# Reshaping an antibody Fv against a COQ10 START domain

Target, the Coenzyme Q-binding protein COQ10 START domain-containing protein from Oxalobacter: MTIVHKSVVLSYSAEQMYALVENIEAYPSFLPWCDSVDVQRDNVNHTAVATISINFCGIRQSFSTCNVNVAPVSIQMRLVRGPFRKLDGRWIFTALNDRQCRVELHLAYEFSHFFLEKLIGPVFDIVTSSLVDSFCERAKKVYG

Starting binder, an antibody Fv with heavy and light variable domains: VH: EVQLVESGGGLVKPGGSLKLSCAASGFTSLTSAMSWVRQTPEKRLEWVAMILVRTGDIYYPDSVKGRFTISRDNAKNTLYLQMSSLRSEDTAMYYCARLDLITNREYWGQGTLVTVSS VL: DIQMTQSPASQSASLGESVTITCLASQTIGDDLAWYQQKPGKSPQLLIYAASNLADGVPSRFSGSGSGTKFSFKISSLQAEDFVSYYCQQMGSEVLTFGGGTKLEIK

Predicted starting complex, target first:
């Protein structure tokens, strides 16, 4: 089981940061490891099924999550399909004031078997450890 | 078509050494694990070595650790098993296998017979 | 090392019947179990990976189930070519181990 917990305070509102992270369709345009996405949204229930295709150092892999959105507070992600025995994640956006928020990412994952973990684990660790920083850079480009 | 062809088997005395080769046709993807698996005269299957192509990580069971060495020559697309300090219980048909850890496609050679006897 | 106890060691059955073979792992391996078929004089051939997924080109009469320590392999509607040997293999650790095998014989 690999656990990722990242937290950062940013000079953007919780609404702004939630909007960036929830806009999964834009991921391929600014995440260099993200090859493509497919997002099927249910706006009545505030859920989405997202399939994310990773291409990093010649390793190609995809996975799907079911996301439950509580705007602008949280996005919870659960495994639907992929090379994982377990995958569970949550983004949390805490408003500190009108212009600042705390952005947290909590991920827990375990790959299907030992050799798959050895092959993909280092790649996926790099991807997940860089996520918060990538959204920080994206916020600068989008909001100034 | 992917083909794996083992060679280098034969008769050897206890304590002796032997080097097996597995020539692969076609490309070997970076997502592959290559292994040696043996089948004893009693038809038991025993895994004896594995190498991950991308990382070069190597794994052995305790029964052969320190006596067997797996290696790969990328330029020749050939897998090797160097066996030393051979024992009678090492007598088996030795197979080369390739598993793609992403697609789960698996390929086996025909085997090469190793007989360890006085 | 994880020990795999495969049963039965041999099984007789008639064409068109169904058979079930079991493997017990000495410790939990999640779903990291494969099933292999071996015809006489040939190398093993993968049938099922990750306990329940059919390998490419494997007929649907083969199926697998289980997780943790207990796993089952079933052949429905046995055909003449199915009367060969079968092995389970675990990949739940860095040391792979096989079950002892099951020889399926025509009655």
């Amino acid at each position: 089981m690999t656990i990722v917990h990242k937290s950062v305070v940013l000079s953007y509102s919780a609404e702004q940061m939630y909007a960036l992270v929830e806009n999964i369709e834009a991921y391929p345009s600014f995440l260099p490891w993200c090859d493509s996405v497919d997002v099927q949204r249910d706006n009545v229930n505030h859920t989405a099924v997202a399939t994310i295709s990773i291409n990093f150092c010649g390793i190609r892999q995809s996975f799907s999550t079911c996301n439950v959105n509580v705007a602008p507070v949280s996005i919870q992600m659960r495994l639907v399909r992929g090379p994982f025995r377990k995958l569970d994640g949550r983004w949390i956006f805490t408003a500190l004031n009108d212009r600042q928020c705390r952005v947290e990412l909590h991920l827990a994952y375990e790959f299907s078997h030992f050799f798959l973990e050895k092959l993909i684990g280092p790649v996926f660790d790099i991807v997940t450890s860089s996520l918060v920083d990538s959204f920080c850079e994206r916020a600068k480009k989008v909001y100034g | 078509e992917v083909q794996l062809v083992e060679s280098g088997g034969g008769l050897v005395k206890p304590g002796g050494s032997l080097k097996l080769s597995c020539a692969a046709s076609g490309f070997t993807s970076l997502t592959s694990a290559m292994s040696w698996v043996r089948q004893t005269p009693e038809k038991r299957l025993e895994w004896v070595a594995m190498i991950l192509v991308r990382t070069g990580d190597i794994y052995y069971p305790d029964s052969v650790k320190g006596r067997f060495t797996i290696s790969r020559d990328n330029a020749k697309n050939t897998l090797y098993l160097q066996m030393s300090s051979l024992r009678s219980e090492d007598t088996a048909m030795y197979y080369c296998a390739r598993l793609d850890l992403i697609t789960n496609r698996e390929y086996w050679g025909q085997g090469t017979l190793v007989t360890v006897s006085s | 090392d994880i020990q795999m106890t495969q049963s039965p060691a041999s099984q007789s059955a008639s064409l068109g019947e169904s058979v079930t073979i079991t493997c017990l792992a000495s410790q939990t391996i999640g779903d990291d179990l494969a099933w292999y078929q071996q015809k006489p004089g040939k190398s093993p051939q993968l049938l099922i990976y990750a306990a329940s997924n059919l390998a490419d080109g494997v007929p649907s009469r083969f199926s697998g189930s289980g997780s943790g320590t207990k796993f089952s392999f079933k052949i429905s509607s046995l055909q003449a070519e199915d009367f060969v040997s079968y092995y389970c293999q675990q990949m739940g650790s860095e040391v792979l181990t096989f079950g002892g095998g099951t020889k399926l014989e025509i009655k």

Residues are numbered sequentially along each chain as shown. Every structure and every outcome here is computed; no experiment has yet tested any of these effects.

The site centers on a target helix carrying Phe114, Phe115, Leu116, Lys118 and Leu119. Beside it lie strand residues Ile59, Arg60, Gln61, Arg85 and Glu110, and loop residues Cys57, Gly58, Ser112 and His113. It is a largely greasy surface with charge at its edges.

In the starting model, heavy Met50, Tyr59 and Leu101 and light Met91 and Leu96 all meet target Phe115. Heavy Arg54 reaches target Cys57, Ile59 and Leu119, while light Asp32 pairs with target Arg85.

## Trial 1: glutamine in place of heavy Leu101, serine in place of light Gly30

Heavy Leu101, in the third heavy loop, rests against target Phe115 and Leu119. Light Gly30, in the first light loop, only grazes target Arg85.

With glutamine and serine in place, the hold of the binder on the target is predicted to loosen, and the running best remains the starting design. Neither new side chain settles into a clear position. Glutamine's polarity probably suits the greasy Phe115–Leu119 patch poorly, though the serine was changed alongside it.

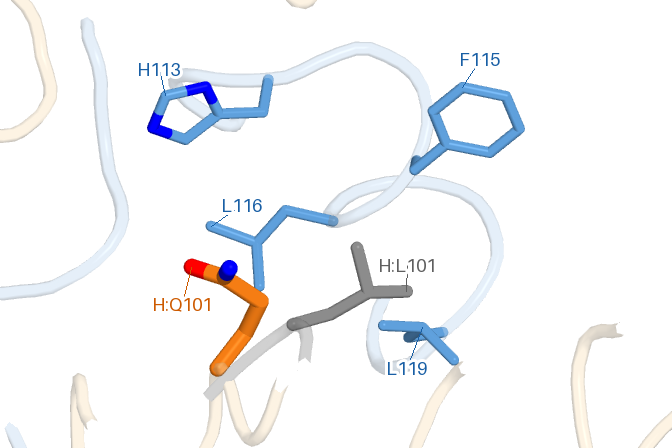
Glutamine in place of heavy Leu101, near target His113, Phe115, Leu116 and Leu119; old side chain gray, new one orange, target residues blue. These views use one predicted model apiece and draw its polar contacts as dashes; the text goes by what most predictions agree on, which may be fewer bonds.

## Trial 2: asparagine in place of heavy Tyr59, valine in place of heavy Ile102

Heavy Tyr59, in the second heavy loop, lies against target Phe114 and Phe115. Heavy Ile102, in the third, touches target Leu119.

For this pair, the model expects binding to fall, so neither mutation is kept. Neither replacement is placed with confidence. Asparagine lacks the aromatic ring that tyrosine offers the two phenylalanines, a plausible cost, but the trial cannot separate it from the valine.

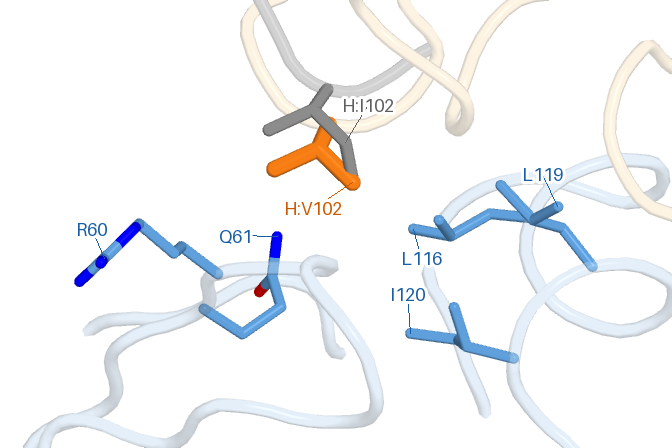
Valine in place of heavy Ile102, near target Arg60, Gln61, Leu116, Leu119 and Ile120.

## Trial 3: isoleucine in place of light Leu96

Light Leu96, in the third light loop, sits against target Phe115. The mutation swaps one greasy side chain for another of equal size but different branching.

Swapped into the running best, isoleucine is predicted to boost binding to the target, and it is carried forward. The contact with target Phe115 remains. The contacts alone do not explain the gain; the different shape may simply fit the phenylalanine better.

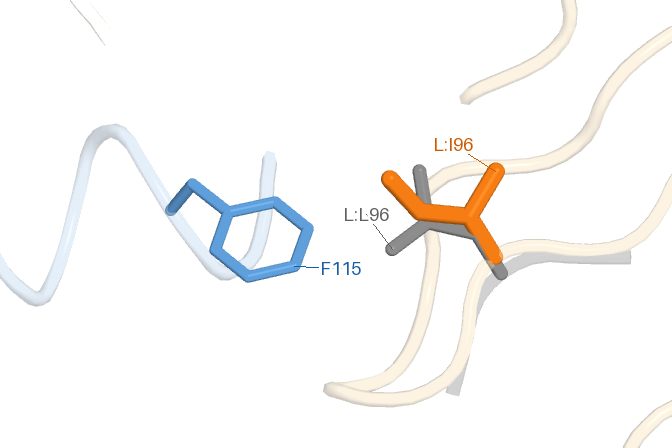
Isoleucine in place of light Leu96, near target Phe115.

## Trial 4: proline in place of heavy Tyr59, serine in place of light Asp32

Heavy Tyr59 again covers target Phe114 and Phe115. Light Asp32, in the first light loop, forms a salt bridge with target Arg85 and touches target His113.

Carrying both mutations, the binder is predicted to bind the target far less readily, and the running best is unchanged. Neither new residue has a dependable position in the model. The pair removes an aromatic ring and a charged partner together, so the large loss probably has more than one source.

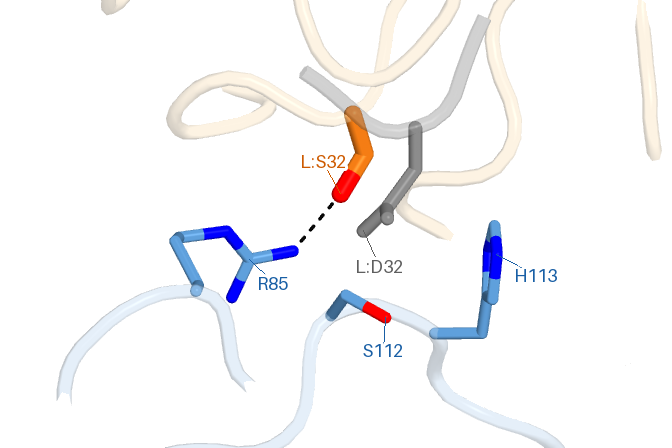
Serine in place of light Asp32, near target Arg85, Ser112 and His113.

## Trial 5: threonine in place of heavy Arg54, phenylalanine in place of heavy Tyr59

Heavy Arg54, in the second heavy loop, hydrogen-bonds to the backbone of target Cys57 and lies along target Ile59 and Leu119. Its neighbor, heavy Tyr59, meets target Phe114 and Phe115.

With this pair, the binder's hold on the target is predicted to loosen, and both mutations are dropped. Threonine makes only slight contact with target Ile59, while phenylalanine keeps both of tyrosine's contacts. Heavy Ile102 also loses target Leu119. The lost hydroxyl of Tyr59 may matter, but the trial does not isolate it.

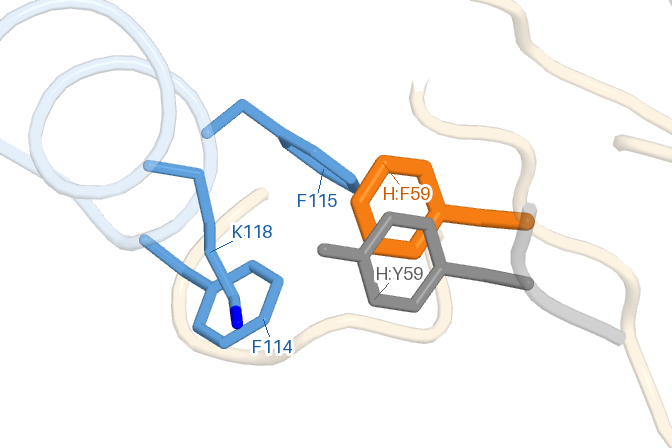
Phenylalanine in place of heavy Tyr59, near target Phe114, Phe115 and Lys118.

## Trial 6: tyrosine in place of light Gly30, asparagine in place of light Asp32

Both mutations fall in the first light loop. Light Gly30 has no steady contact with the target, and light Asp32 holds its salt bridge with target Arg85 beside target His113.

For this pair, the model expects binding to rise by a large margin, and both are carried forward. Light Tyr30 now lies against target Arg85. Light Asn32 gives up the salt bridge, hydrogen-bonds to the backbone of target Ser112 and stays on His113, which light Met91 now also touches. An aromatic ring can sit favorably against arginine's positive charge, which may help repay the lost pairing; how the gain divides between the two is unknown.

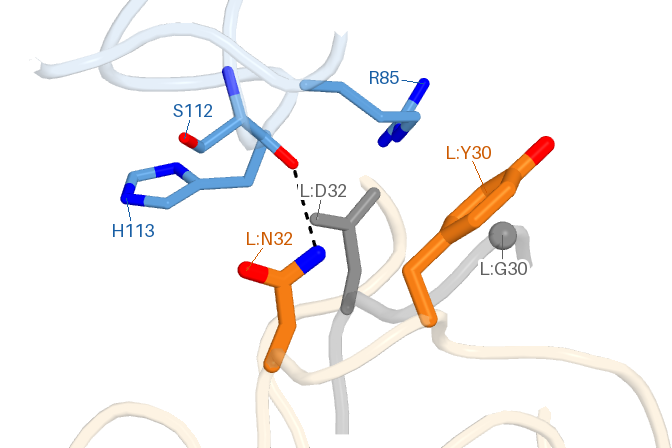
Asparagine in place of light Asp32 and tyrosine in place of light Gly30, near target Arg85, Ser112 and His113.

## Trial 7: isoleucine in place of light Met91

Light Met91, in the third light loop, touches target His113 and Phe115. Isoleucine is also greasy, but shorter and branched.

Swapped into the running best, isoleucine is not predicted to alter binding to the target, and Met91 stays. The new side chain meets the same two target residues, so either greasy residue seems to serve here.

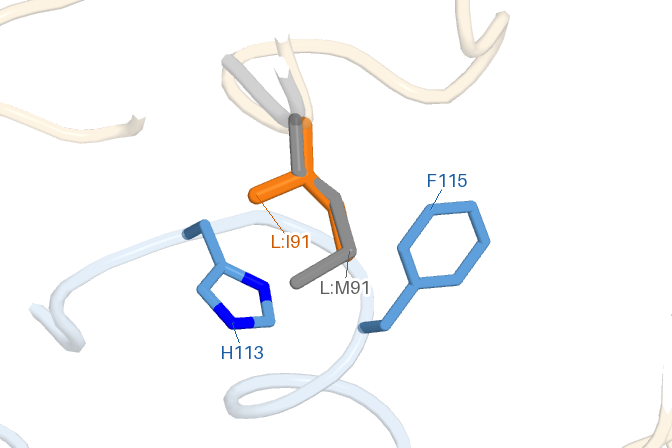
Isoleucine in place of light Met91, near target His113 and Phe115.

## Trial 8: glutamine in place of light Tyr30, tryptophan in place of light Glu94

Light Tyr30 lies against target Arg85. Light Glu94, in the third light loop, touches target Phe114.

Carrying these mutations, the binder is predicted to bind the target less readily, and the running best stands. Glutamine both touches and hydrogen-bonds to target Arg85, and tryptophan spans target Phe114 and Phe115. Light Asn32, however, loses target His113. The new contacts look respectable, so they do not fully explain the loss; the missing tyrosine ring is one possible cause.

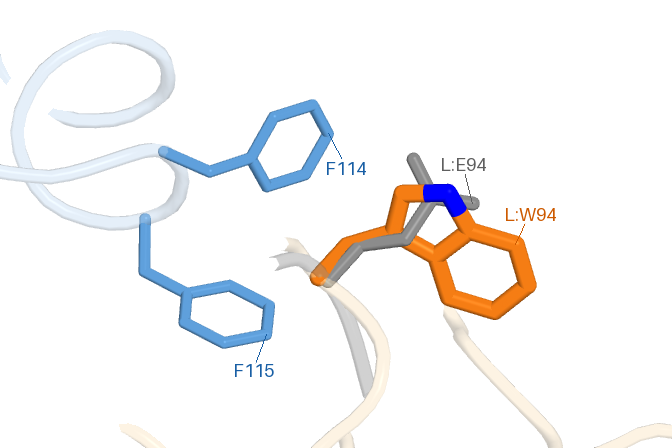
Tryptophan in place of light Glu94, near target Phe114 and Phe115.

## Trial 9: glutamate in place of heavy Ile102

In the running best, heavy Ile102 reaches target Gln61, Leu119 and Ile120. The mutation puts a negative charge at this greasy position.

With glutamate there, the hold of the binder on the target is predicted to loosen, and Ile102 is retained. Glutamate turns to target Arg60 and leaves isoleucine's contacts behind. Around it, heavy Leu52 gains target Phe115 and Leu119, but heavy Leu101 trades Phe115 for Leu116, heavy Arg54 leaves Leu119, and light Asn32 leaves His113. A charged side chain is probably a poor substitute beside Leu119 and Ile120.

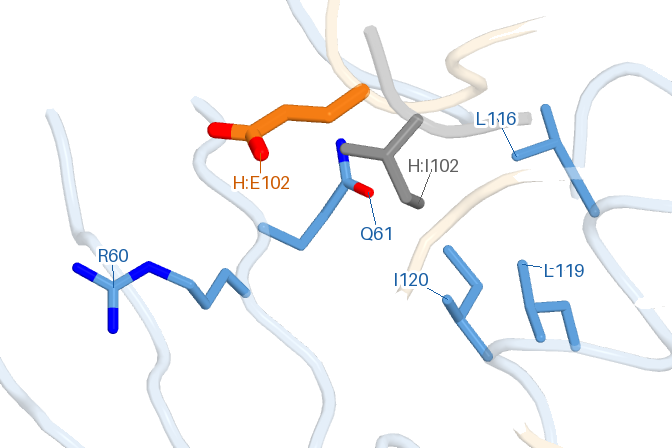
Glutamate in place of heavy Ile102, near target Arg60, Gln61, Leu116, Leu119 and Ile120.

## Trial 10: leucine in place of heavy Arg54, aspartate in place of light Asn32

Heavy Arg54 still hydrogen-bonds to the backbone of target Cys57 and covers target Ile59 and Leu119. Light Asn32 hydrogen-bonds to the backbone of target Ser112 and touches His113.

For this pair, the model expects binding to fall sharply, and neither mutation is kept. Leucine retains target Ile59 and Leu119, and heavy Thr31 gains Ile59. Aspartate regains the salt bridge with target Arg85 but loses the hydrogen bond to Ser112. That exchange may be unfavorable with Tyr30 already on the arginine, though leucine's share is unresolved.

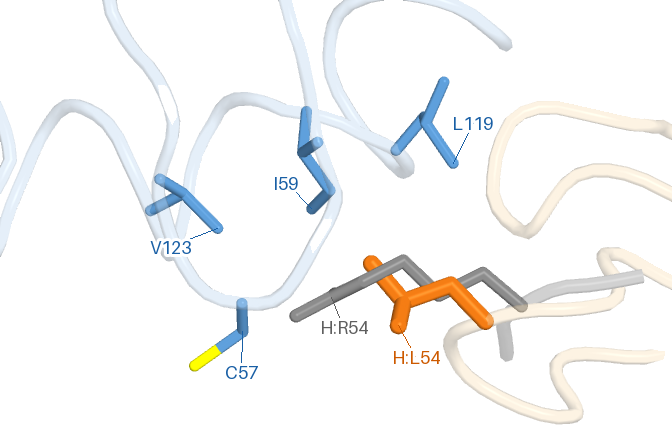
Leucine in place of heavy Arg54, near target Cys57, Ile59, Leu119 and Val123.

## Trial 11: valine in place of heavy Leu101

Heavy Leu101 rests on target Phe115 and Leu119. Valine keeps the greasy character but is smaller.

Swapped into the running best, valine is predicted to impair binding to the target, so Leu101 remains. Valine touches target His113, Leu116 and Leu119 but no longer Phe115. Heavy Leu52 gains Phe115 and Leu119, whereas heavy Thr31 and Ile102 lose Leu119 and heavy Arg54 loses its hydrogen bond to Cys57. Valine is probably too small to replace leucine here.

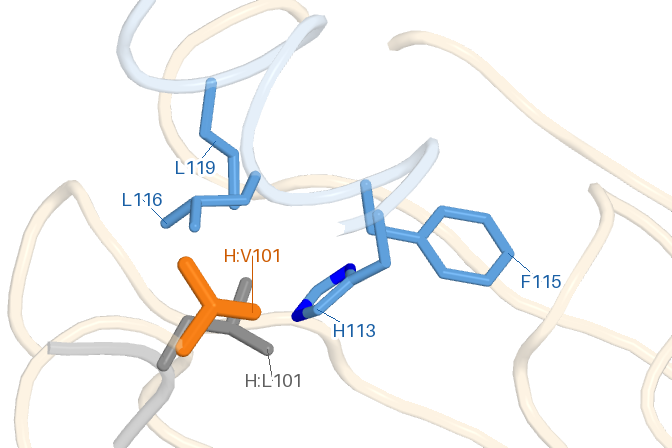
Valine in place of heavy Leu101, near target His113, Phe115, Leu116 and Leu119.

## Trial 12: isoleucine in place of heavy Arg54, threonine in place of heavy Leu101

Heavy Arg54 holds target Cys57, Ile59 and Leu119, and heavy Leu101 sits on target Phe115 and Leu119. One mutation removes a charge; the other makes a greasy side chain smaller and more polar.

Carrying both, the binder is predicted to bind the target much less readily, and the running best does not change. The model places neither new side chain reliably. Threonine's small, partly polar side chain probably suits the Phe115–Leu119 patch badly, but isoleucine may contribute too.

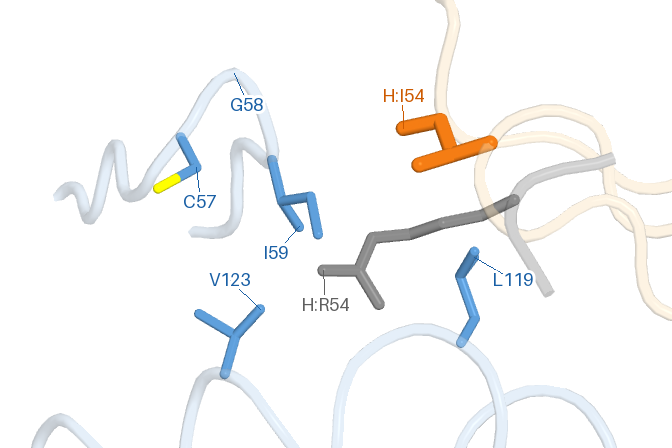
Isoleucine in place of heavy Arg54, near target Cys57, Gly58, Ile59, Leu119 and Val123.

## Trial 13: alanine in place of heavy Arg54, threonine in place of heavy Ile58

Heavy Arg54 makes the same hydrogen bond and contacts as before. Heavy Ile58, also in the second heavy loop, has no steady contact with the target.

With alanine and threonine in place, the hold of the binder on the target is predicted to tighten, and both are carried forward. Alanine keeps only target Ile59, and Thr58 remains without steady contact. Heavy Leu30, in the first heavy loop, gains target Gly58 and Ile59, while heavy Ile102 loses Leu119. Trimming the long, charged arginine may favor the greasy contact by Leu30, but the effect of Thr58 is not separated.

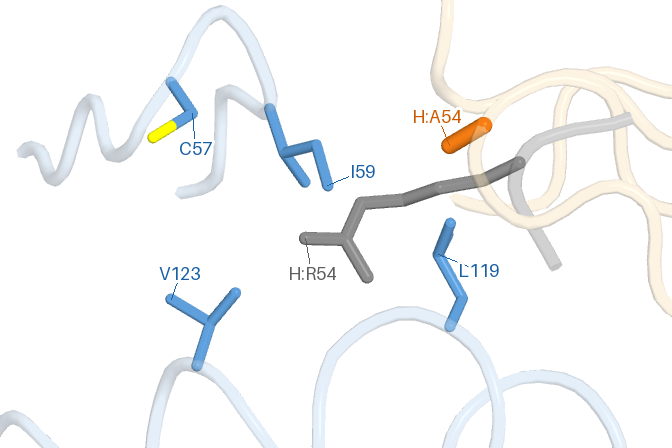
Alanine in place of heavy Arg54, near target Cys57, Ile59, Leu119 and Val123.

## Trial 14: phenylalanine in place of heavy Leu101, glycine in place of light Asn32

Heavy Leu101 meets target Phe115 and Leu119. Light Asn32 bonds to the backbone of target Ser112 and touches His113.

For this pair, the model expects binding to fall a long way, and both are discarded. Phenylalanine touches target His113, Leu116 and Leu119 but misses Phe115; glycine has no steady contact. Heavy Thr31 gains a hydrogen bond to the backbone of target Arg60 and touches Ile120, heavy Leu52 gains Phe115, and heavy Leu30 loses Ile59. Glycine has no side chain to replace asparagine's polar contact, a likely part of the loss.

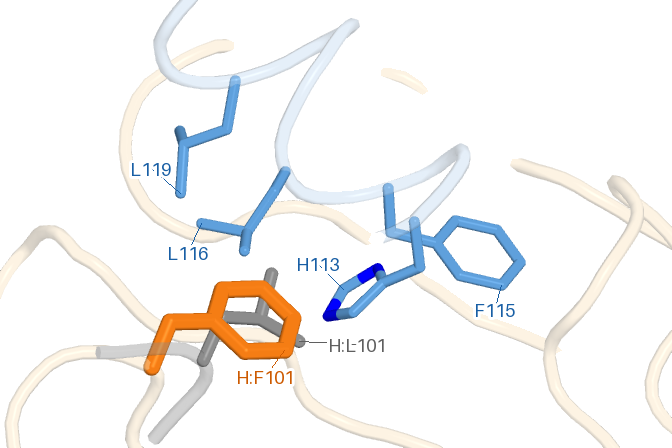
Phenylalanine in place of heavy Leu101, near target His113, Phe115, Leu116 and Leu119.

## Trial 15: tyrosine in place of heavy Met50

Heavy Met50, in the second heavy loop, touches target Phe115. Tyrosine brings a larger, aromatic side chain with a hydroxyl.

Swapped into the running best, tyrosine is predicted to impair binding to the target, and Met50 is kept. Tyrosine still meets target Phe115, and heavy Ile102 gains Leu119, but heavy Ala54 loses Ile59. Tyrosine's bulk may be less easily accommodated than flexible methionine; the contacts alone do not settle it.

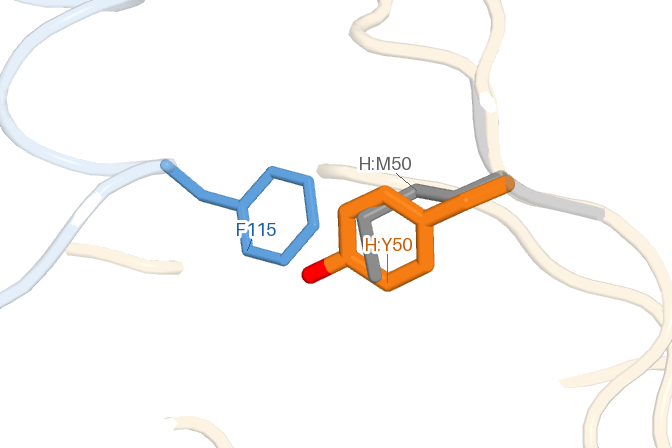
Tyrosine in place of heavy Met50, near target Phe115.

## Trial 16: aspartate in place of heavy Tyr59

Heavy Tyr59 covers target Phe114 and Phe115, with target Lys118 nearby. Aspartate replaces its ring with a short, negatively charged side chain.

Carrying aspartate, the binder is predicted to bind the target less readily, and Tyr59 stays. Aspartate forms a salt bridge with target Lys118 and touches Phe115, but gives up Phe114. Heavy Asp57 gains Lys118, and heavy Leu30 loses Ile59. The new charge pairing probably does not repay the lost aromatic surface.

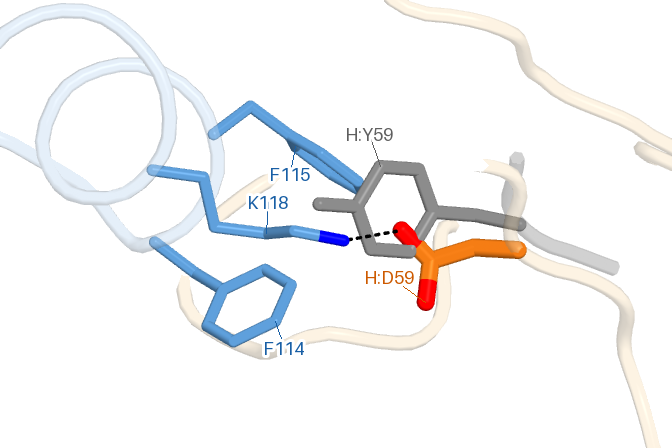
Aspartate in place of heavy Tyr59, near target Phe114, Phe115 and Lys118.

## The design after the trials

The overall best is the design from trial 13, predicted to bind far better than the start. It carries heavy Ala54 and Thr58 with light Tyr30, Asn32 and Ile96.

Final binder: VH: EVQLVESGGGLVKPGGSLKLSCAASGFTSLTSAMSWVRQTPEKRLEWVAMILVATGDTYYPDSVKGRFTISRDNAKNTLYLQMSSLRSEDTAMYYCARLDLITNREYWGQGTLVTVSS VL: DIQMTQSPASQSASLGESVTITCLASQTIYDNLAWYQQKPGKSPQLLIYAASNLADGVPSRFSGSGSGTKFSFKISSLQAEDFVSYYCQQMGSEVITFGGGTKLEIK

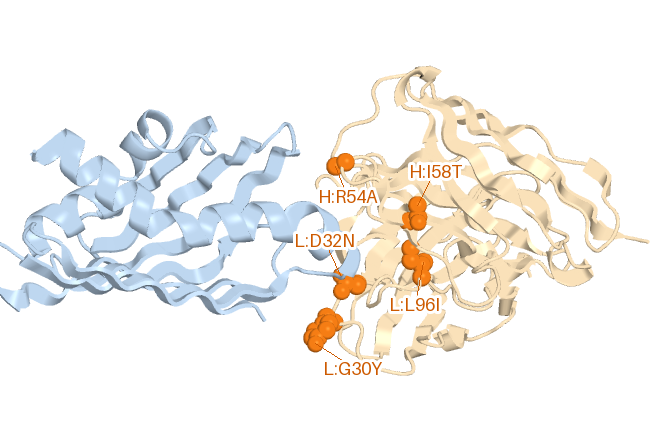
The whole final complex, with the target pale blue, the binder pale orange, and the side chains that differ from the start shown as orange spheres.

## What this target wants from a binder

The predictions favor a greasy center around target Phe115. Heavy Leu101 is its clearest requirement: valine alone is worse, and glutamine, threonine and phenylalanine all appear in weaker pairs. Heavy Met50 is preferred to tyrosine, light Ile96 to leucine, and light position 91 accepts methionine or isoleucine.

Heavy position 59 favors tyrosine against target Phe114 and Phe115. Aspartate fails there by itself, even with a salt bridge to Lys118; asparagine, proline and phenylalanine were tried only in combination. Heavy position 102 favors isoleucine over glutamate, while valine's effect is unresolved.

At the polar edge, the predictions favor light Tyr30 beside target Arg85 and light Asn32 beside Ser112 and His113, though the two arrived together. Heavy position 54 does not appear to need arginine: alanine does well alongside Thr58, whereas threonine, leucine and isoleucine appear only in weaker pairs.

The mutations to avoid, on these predictions, are charge at heavy positions 59 and 102 and a smaller greasy residue at heavy 101. A new salt bridge or hydrogen bond is not enough to recommend a mutation if it costs the shape and greasy cover around it.